# Substitutions in a minibinder against an IrrE-like protein

The target was an IrrE N-terminal-like domain-containing protein from Lactobacillaceae.

Target sequence: MAFEKNAVLAAHKLIKKYNTSDPYELAKKCGYILLYADLGDINYAQRDYYKRINVITLNSRSNESLQYYSLAHEIGHAVLHNGFSTAFFRQSGGCGMVNWAEKDANEFAMQIMLARFSDEDVKRMTKYELIESMGLQENLVRYIQ

Starting binder: GVDQMQKIAKESQKELKKIRKALKGVKKKTKARKDAIKQVTLKLKLAEHFIEDLKELKKNPPPDGARELAHFIKLLVIGVTISGKAAAEIQAQ

In silico complex, binder last:
Amino acid sequence: MAFEKNAVLAAHKLIKKYNTSDPYELAKKCGYILLYADLGDINYAQRDYYKRINVITLNSRSNESLQYYSLAHEIGHAVLHNGFSTAFFRQSGGCGMVNWAEKDANEFAMQIMLARFSDEDVKRMTKYELIESMGLQENLVRYIQ
Amino acid sequence: GVDQMQKIAKESQKELKKIRKALKGVKKKTKARKDAIKQVTLKLKLAEHFIEDLKELKKNPPPDGARELAHFIKLLVIGVTISGKAAAEIQAQ
Repeated sequence: MAFEKNAVLAAHKLIKKYNTSDPYELAKKCGYILLYADLGDINYAQRDYYKRINVITLNSRSNESLQYYSLAHEIGHAVLHNGFSTAFFRQSGGCGMVNWAEKDANEFAMQIMLARFSDEDVKRMTKYELIESMGLQENLVRYIQ
Repeated sequence: GVDQMQKIAKESQKELKKIRKALKGVKKKTKARKDAIKQVTLKLKLAEHFIEDLKELKKNPPPDGARELAHFIKLLVIGVTISGKAAAEIQAQ
């Protein structure tokens, strides 16, 4: 509830701060450790926080487009949910479970993805065309606007 | 145990220092090289924290400390492998 509009504003603020919408560049500029490992069939990514160091692990089974989105999603957690326990984030770990933290992270991630399109394309394209162009599954369309 | 985790953390630290030295020795100053050095440096900070916390764990073992550190040691080992592969690719350029 309190975080819905904050996710969109946080994404815009981060893009402006580092002058990029590339989630790999954002992760580098934020100083996050980036790992790749086989996380099985259902976990796209996870984030671990230790001594103020964020470690983001992307699922090596995921294709490039899904890894791109998954990274943006975990950056959202790092920015919006810093200080939450890792147990809470593991339970919500992007396995299709819906909660307010996952909603925030997906709204954040979608703003990062949309920022990679021109304003003209975003105006002309349907949200289904945008999702297809992003290489993402249709169920994520709900986080466009 | 804790002794095995200490050995792994110290071996990881040693390997990361070797990788960083190799990366710094690459003459061609690419973005990939700079990014790889930054990742190794972050992983070295993580290893330093693990080594320090494992010493404290031996003195004052909290109930869940060993399990949490074992999880993070696993992540560190994965990180060493990734940085090693990155360094090899950059050196081959």

Every structure and outcome described here came from computation, not from measurement.

## 1. Asp35Glu

Asp35, in the binder's helix 2, formed a salt bridge with target Lys28 and lay near the like-charged target Glu25. Against the starting design, the first incumbent, this mutant was predicted to be worse. Glu35 still touched Lys28 but lost the salt bridge, suggesting that the extra methylene misplaced the charge.

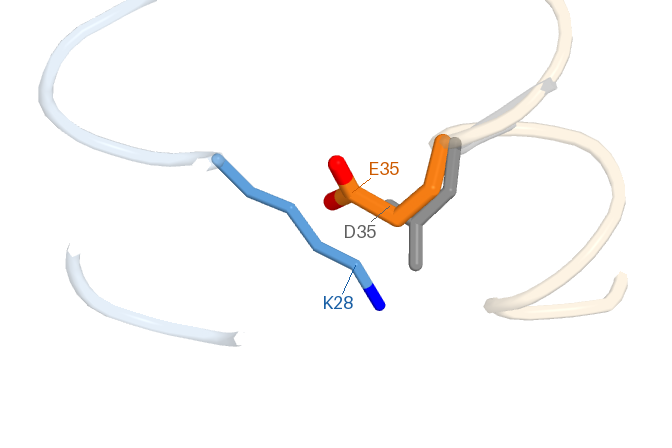
Asp35Glu beside target Lys28, with the old side chain gray, the new one orange and the target blue. The close-ups each come from a single predicted structure, whose polar contacts are dashed; a bond that most other predictions lack is treated as absent in the text.

## 2. His49Asp + Ile78Trp

Binder His49, in helix 2, rested on target Tyr50 and Lys51, while binder Ile78, in helix 3, met target Leu35. The mutant's predicted grip was far looser than before. No reliable binding arrangement emerged, so neither the added charge nor the added bulk could be singled out.

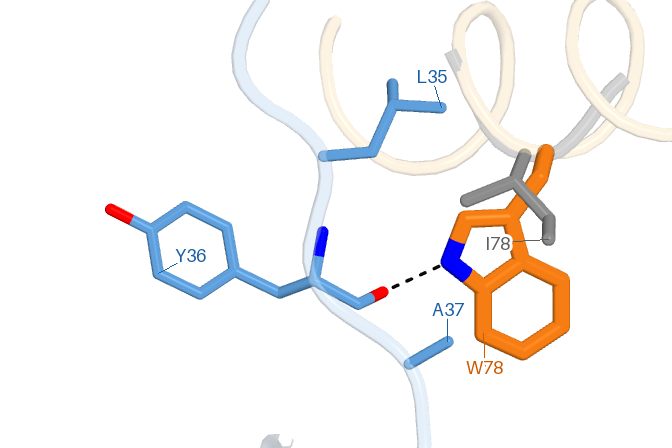
Ile78Trp with target Leu35, Tyr36 and Ala37.

## 3. Gln39Met + Leu75Arg

Binder Gln39, in helix 2, hydrogen-bonded to the target backbone at Tyr32 and Leu34. Binder Leu75, in helix 3, lay against target Leu35 and Asp48. In summary, the prediction was a large setback, with no dependable model of the complex. Methionine lacks glutamine's amide, and arginine brings charge beside a hydrophobic residue; either could have been responsible.

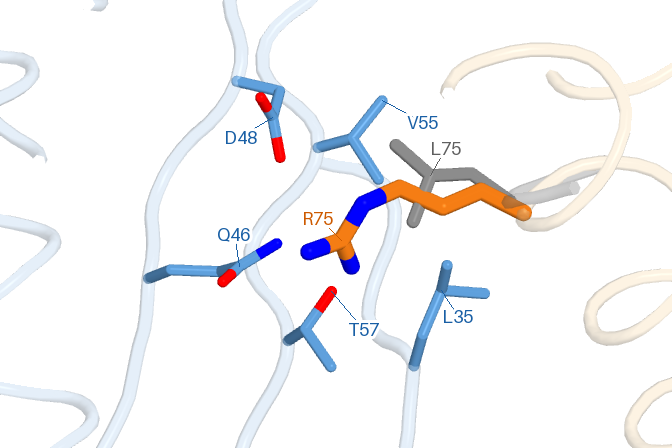
Leu75Arg laid onto the incumbent's pose, with target Leu35, Gln46, Asp48, Val55 and Thr57.

## 4. Leu42Val + Ile82Leu

Binder Leu42, in helix 2, covered target Gly31 and Ile33, and binder Ile82, in helix 3, touched target Leu35 and Tyr36. Relative to the incumbent, the pair was computed to be far worse. The binder could not be placed with confidence. Both substitutions preserved hydrophobicity, which pointed to side-chain shape or size at one or both sites.

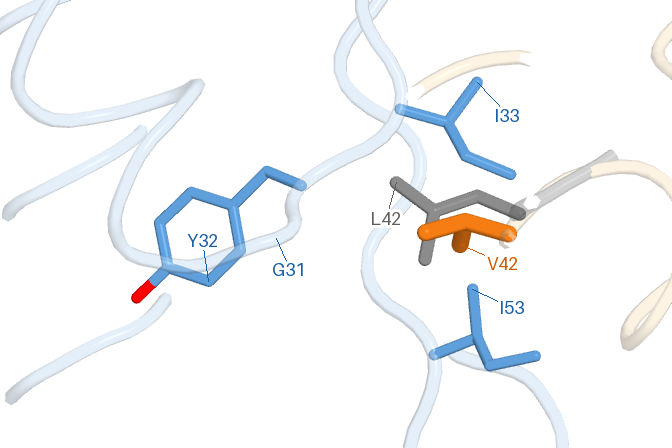
Leu42Val with target Gly31, Tyr32, Ile33 and Ile53.

## 5. Leu42Ile

Here the binder's leucine over target Gly31 and Ile33 was changed alone. The modelled grip was much looser than the incumbent's, and the binding position was again uncertain. Isoleucine, like valine, branches next to the backbone, which probably suited this helix and its packing less well.

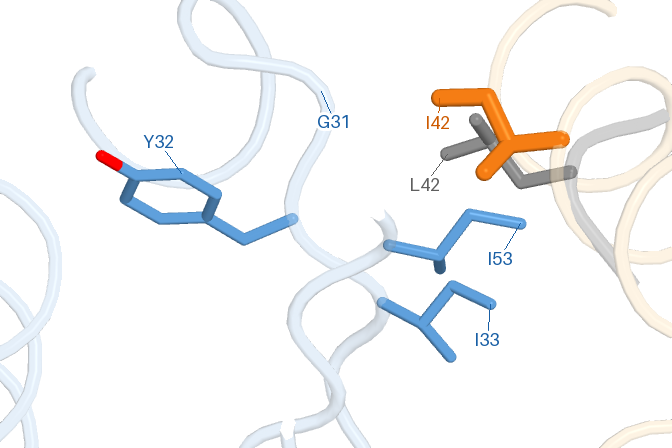
Leu42Ile with target Gly31, Tyr32, Ile33 and Ile53.

## 6. Ile82Gln

Binder Ile82 offered only nonpolar contact to target Leu35 and Tyr36. The predicted verdict was a large improvement, and this mutant became the incumbent. Gln82 kept touching Leu35 and added hydrogen bonds to the target backbone at Leu34 and Tyr36. That strand apparently had free backbone groups, which an amide could satisfy and a hydrocarbon could not.

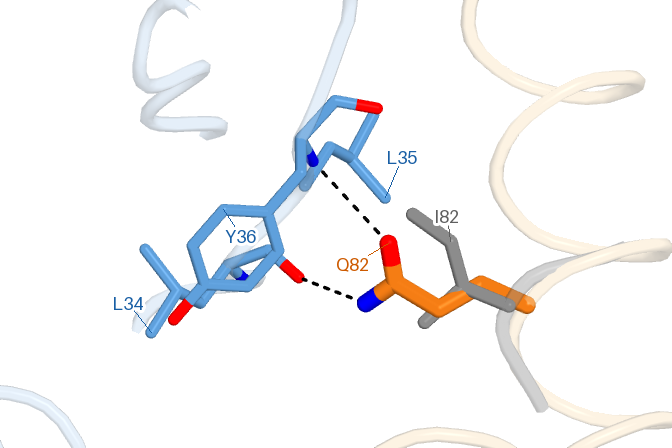
Ile82Gln with target Leu34, Leu35 and Tyr36.

## 7. Gln82Lys

Lysine replaced the binder amide that bonded to the backbone of target Leu34 and Tyr36. Compared with the new incumbent, the mutant was predicted to be far worse. Lys82 only grazed those residues. An amide both donates and accepts hydrogen bonds, whereas lysine only donates, a likely reason for the poor match.

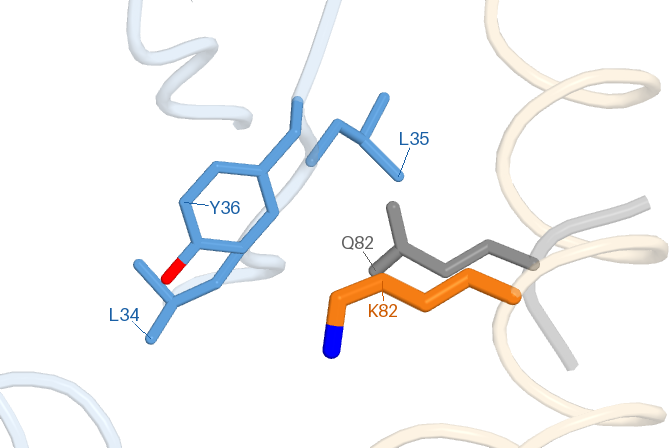
Gln82Lys with target Leu34, Leu35 and Tyr36.

## 8. Lys38Gln

Binder Lys38, in helix 2, had reached the backbone of target Lys28 in the starting design but had no consistent partner in the incumbent. The mutant's computed grip was tighter than before, and Gln38 was carried forward. It restored the backbone hydrogen bond, perhaps because a neutral amide approached a lysine more easily. Elsewhere, binder Phe72 gained contact with target Tyr49, while binder Ile78 eased away from target Leu35.

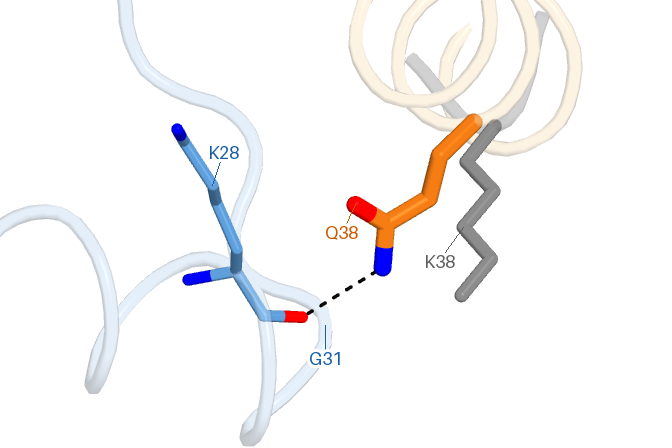
Lys38Gln with target Lys28 and Gly31.

## 9. Gln39Tyr + Phe72Asn

Binder Gln39 bonded to the target backbone on either side of Ile33, and binder Phe72, in helix 3, lay across target Asp48, Tyr49 and Tyr50. Overall, the prediction was a neutral change, so the incumbent stayed. The binder adopted a different pose: its Tyr39 met target Ala37, Leu39 and Thr57, while its Asn72 touched target Tyr50 and hydrogen-bonded to target Ser85. The tie therefore said little about either substitution in the original pose.

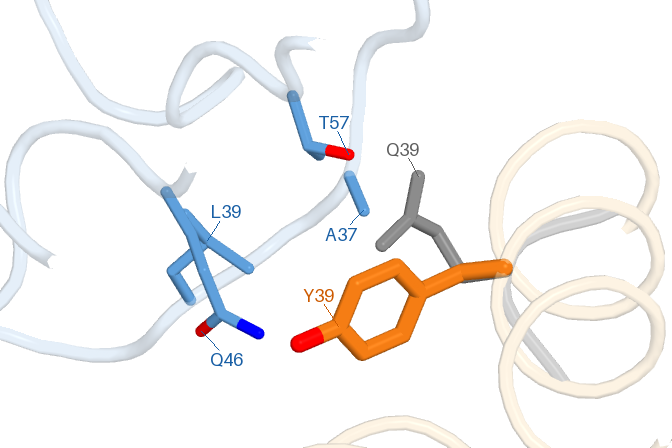
Gln39Tyr with target Ala37, Leu39, Gln46 and Thr57, the old binder laid onto the new pose.

## 10. Leu42Arg

Binder Leu42 still sat on target Gly31 and Ile33. Set against the incumbent, arginine was predicted to be worse. Arg42 kept those contacts and bonded to the target backbone at Lys28 and Tyr32, but binder Gln38 lost its own bond to Lys28, and binder His71 no longer leaned on target Asp48. The arginine may have competed with its neighbour, costing more than it added.

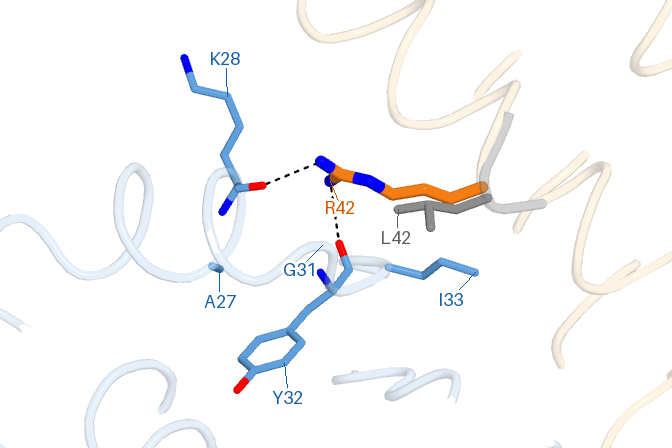
Leu42Arg with target Lys28, Gly31, Tyr32 and Ile33.

## 11. Gln39Leu + Ile78Val

Binder Gln39 held the backbone of target Tyr32 and Leu34, whereas binder Ile78 now only brushed target Leu35 and Tyr36. The expected grip was far looser than before, and no convincing complex emerged. Losing the amide seemed the likelier cause, although neither substitution was tested alone.

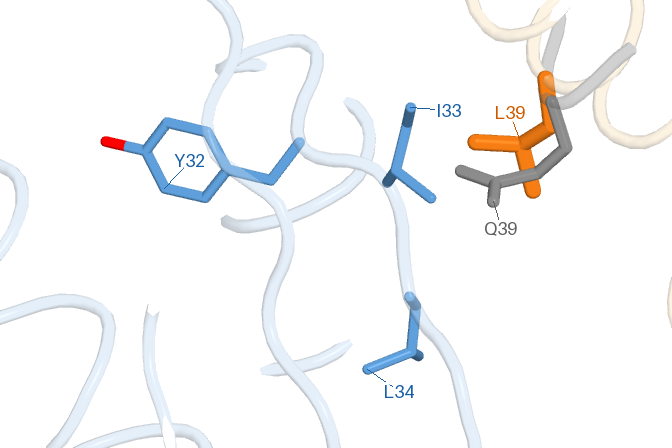
Gln39Leu laid onto the incumbent's pose, with target Tyr32, Ile33 and Leu34.

## 12. His49Phe

Binder His49 lay against target Tyr50 and Lys51. The computed result amounted to a neutral change, and histidine stayed. Phe49 kept both partners and also reached target Ile53. Either ring apparently served, and the extra contact brought no clear benefit.

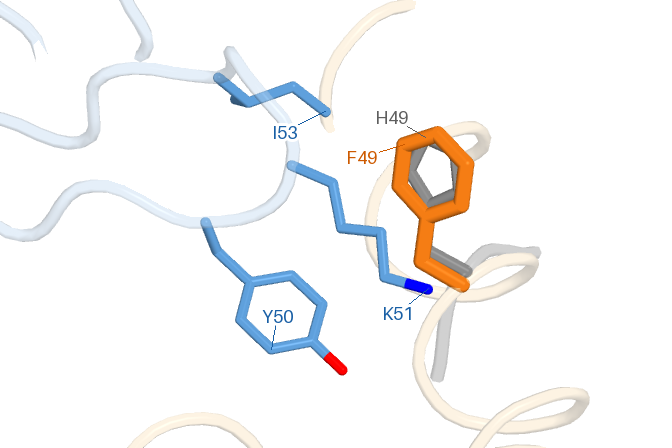
His49Phe with target Tyr50, Lys51 and Ile53.

## 13. Phe50Leu + Phe72Leu

Binder Phe50 and Phe72 met target Tyr50 from helices 2 and 3, with Phe72 also touching target Asp48 and Tyr49. Against the incumbent, the mutant was predicted to be better, and both substitutions were kept.

Each leucine touched only target Tyr50, and binder His49 gained a backbone hydrogen bond to that tyrosine. Binder Leu46 and His71 lost packing against target Ile53 and Asp48, respectively. Smaller side chains may have let the helices settle around the tyrosine, but neither substitution could be credited separately.

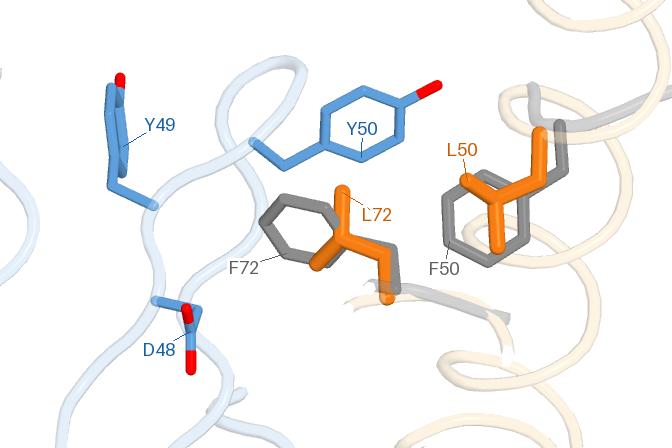
Phe50Leu + Phe72Leu with target Asp48, Tyr49 and Tyr50.

## 14. His49Trp

Binder His49 now combined its backbone hydrogen bond to target Tyr50 with packing against that residue and target Lys51. With tryptophan, the predicted grip was about as tight as before, and the incumbent stood. Trp49 made the same contacts, again suggesting that ring size mattered little here.

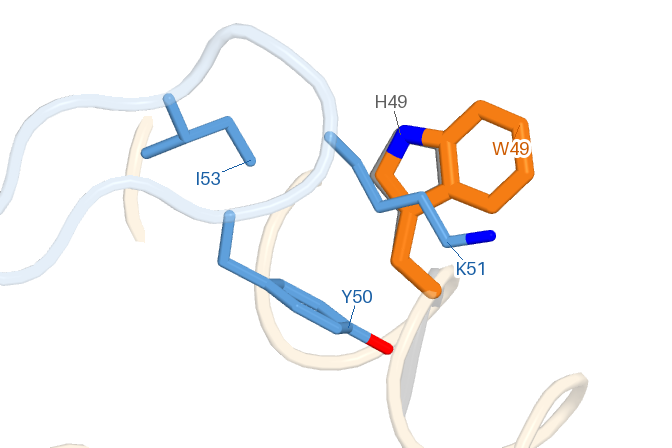
His49Trp with target Tyr50, Lys51 and Ile53.

## 15. Lys43Leu + Gln82Asn

Binder Lys43, in helix 2, touched target Ile33. Binder Gln82 by now met target Leu35 and the backbone of target Tyr36. In sum, the pair was predicted to be neutral and was not kept.

Leu43 retained its contact, and Asn82 kept the backbone bond but left target Leu35. Binder Ile78 picked up target Leu35 and Ala37, and binder Gln39 picked up target Ile33. A shorter amide thus seemed adequate, at least alongside Leu43.

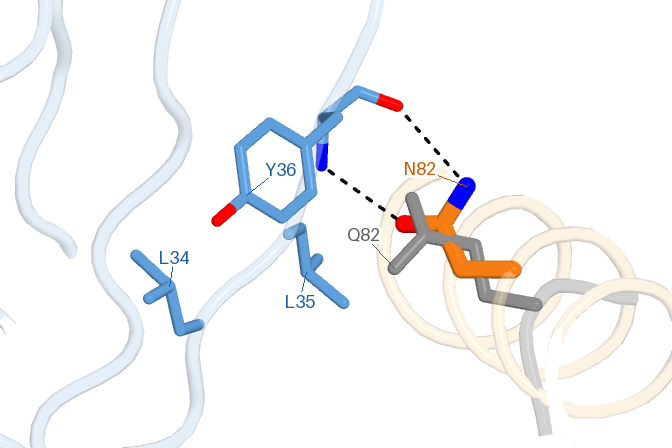
Gln82Asn with target Leu34, Leu35 and Tyr36.

## 16. Lys43Leu + Asn60His

Binder Lys43 rested on target Ile33, while Asn60, in a binder loop, had no lasting contact with the target. The modelled grip was neither clearly tighter nor looser, so the incumbent remained. Leu43 still met Ile33, and His60 stayed unengaged. Binder Leu75 and Ile78 gained contact with target Val55 and Leu35, respectively. Lysine's hydrocarbon stem probably already did what leucine could do at position 43.

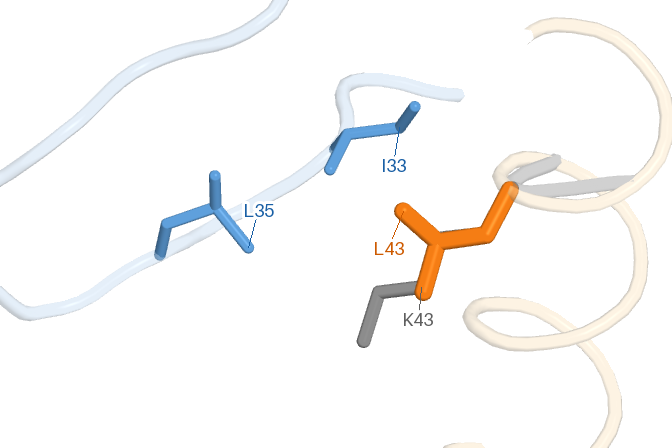
Lys43Leu with target Ile33 and Leu35.

## The final design and what the target wants

The best design carried Lys38Gln + Phe50Leu + Phe72Leu + Ile82Gln. It was predicted to be far better than the start, with a confidently modelled interface.

Final binder: GVDQMQKIAKESQKELKKIRKALKGVKKKTKARKDAIQQVTLKLKLAEHLIEDLKELKKNPPPDGARELAHLIKLLVIGVTQSGKAAAEIQAQ

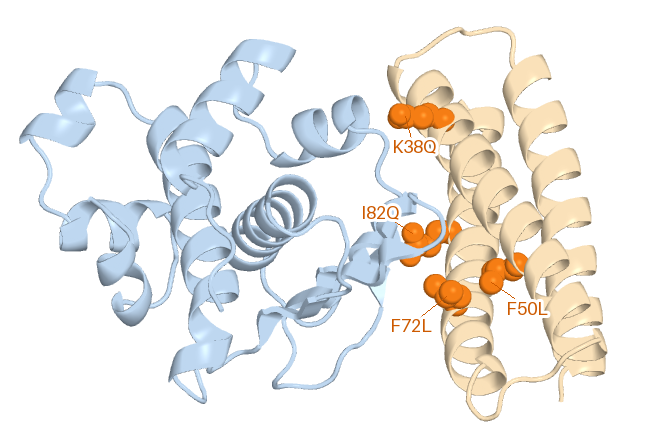
The final complex, with the target pale blue, the binder pale orange and side chains that differ from the start as orange spheres.

The predictions favored amides at binder positions 38, 39 and 82, hydrogen-bonded to the target backbone at Lys28, Tyr32, Leu34 and Tyr36. The evidence was strongest at 82. Beside them lay nonpolar packing, with binder Leu42 and Leu46 on target Ile33 and binder Leu75 on target Leu35.

Around target Tyr50, the predictions favored leucines over phenylalanines at binder positions 50 and 72, taken together, and accepted each ring tried at 49. Binder Lys31, Asp35 and Asp53 formed salt bridges with target Glu25, Lys28 and Lys51, respectively, although only Asp35 was probed.

In the binder, the predictions argued against isoleucine or arginine at 42, glutamate at 35, and lysine or isoleucine at 82. Valine at 42, methionine or leucine at 39, aspartate at 49, arginine at 75 and tryptophan at 78 also deserved caution, though each was tested only alongside another substitution.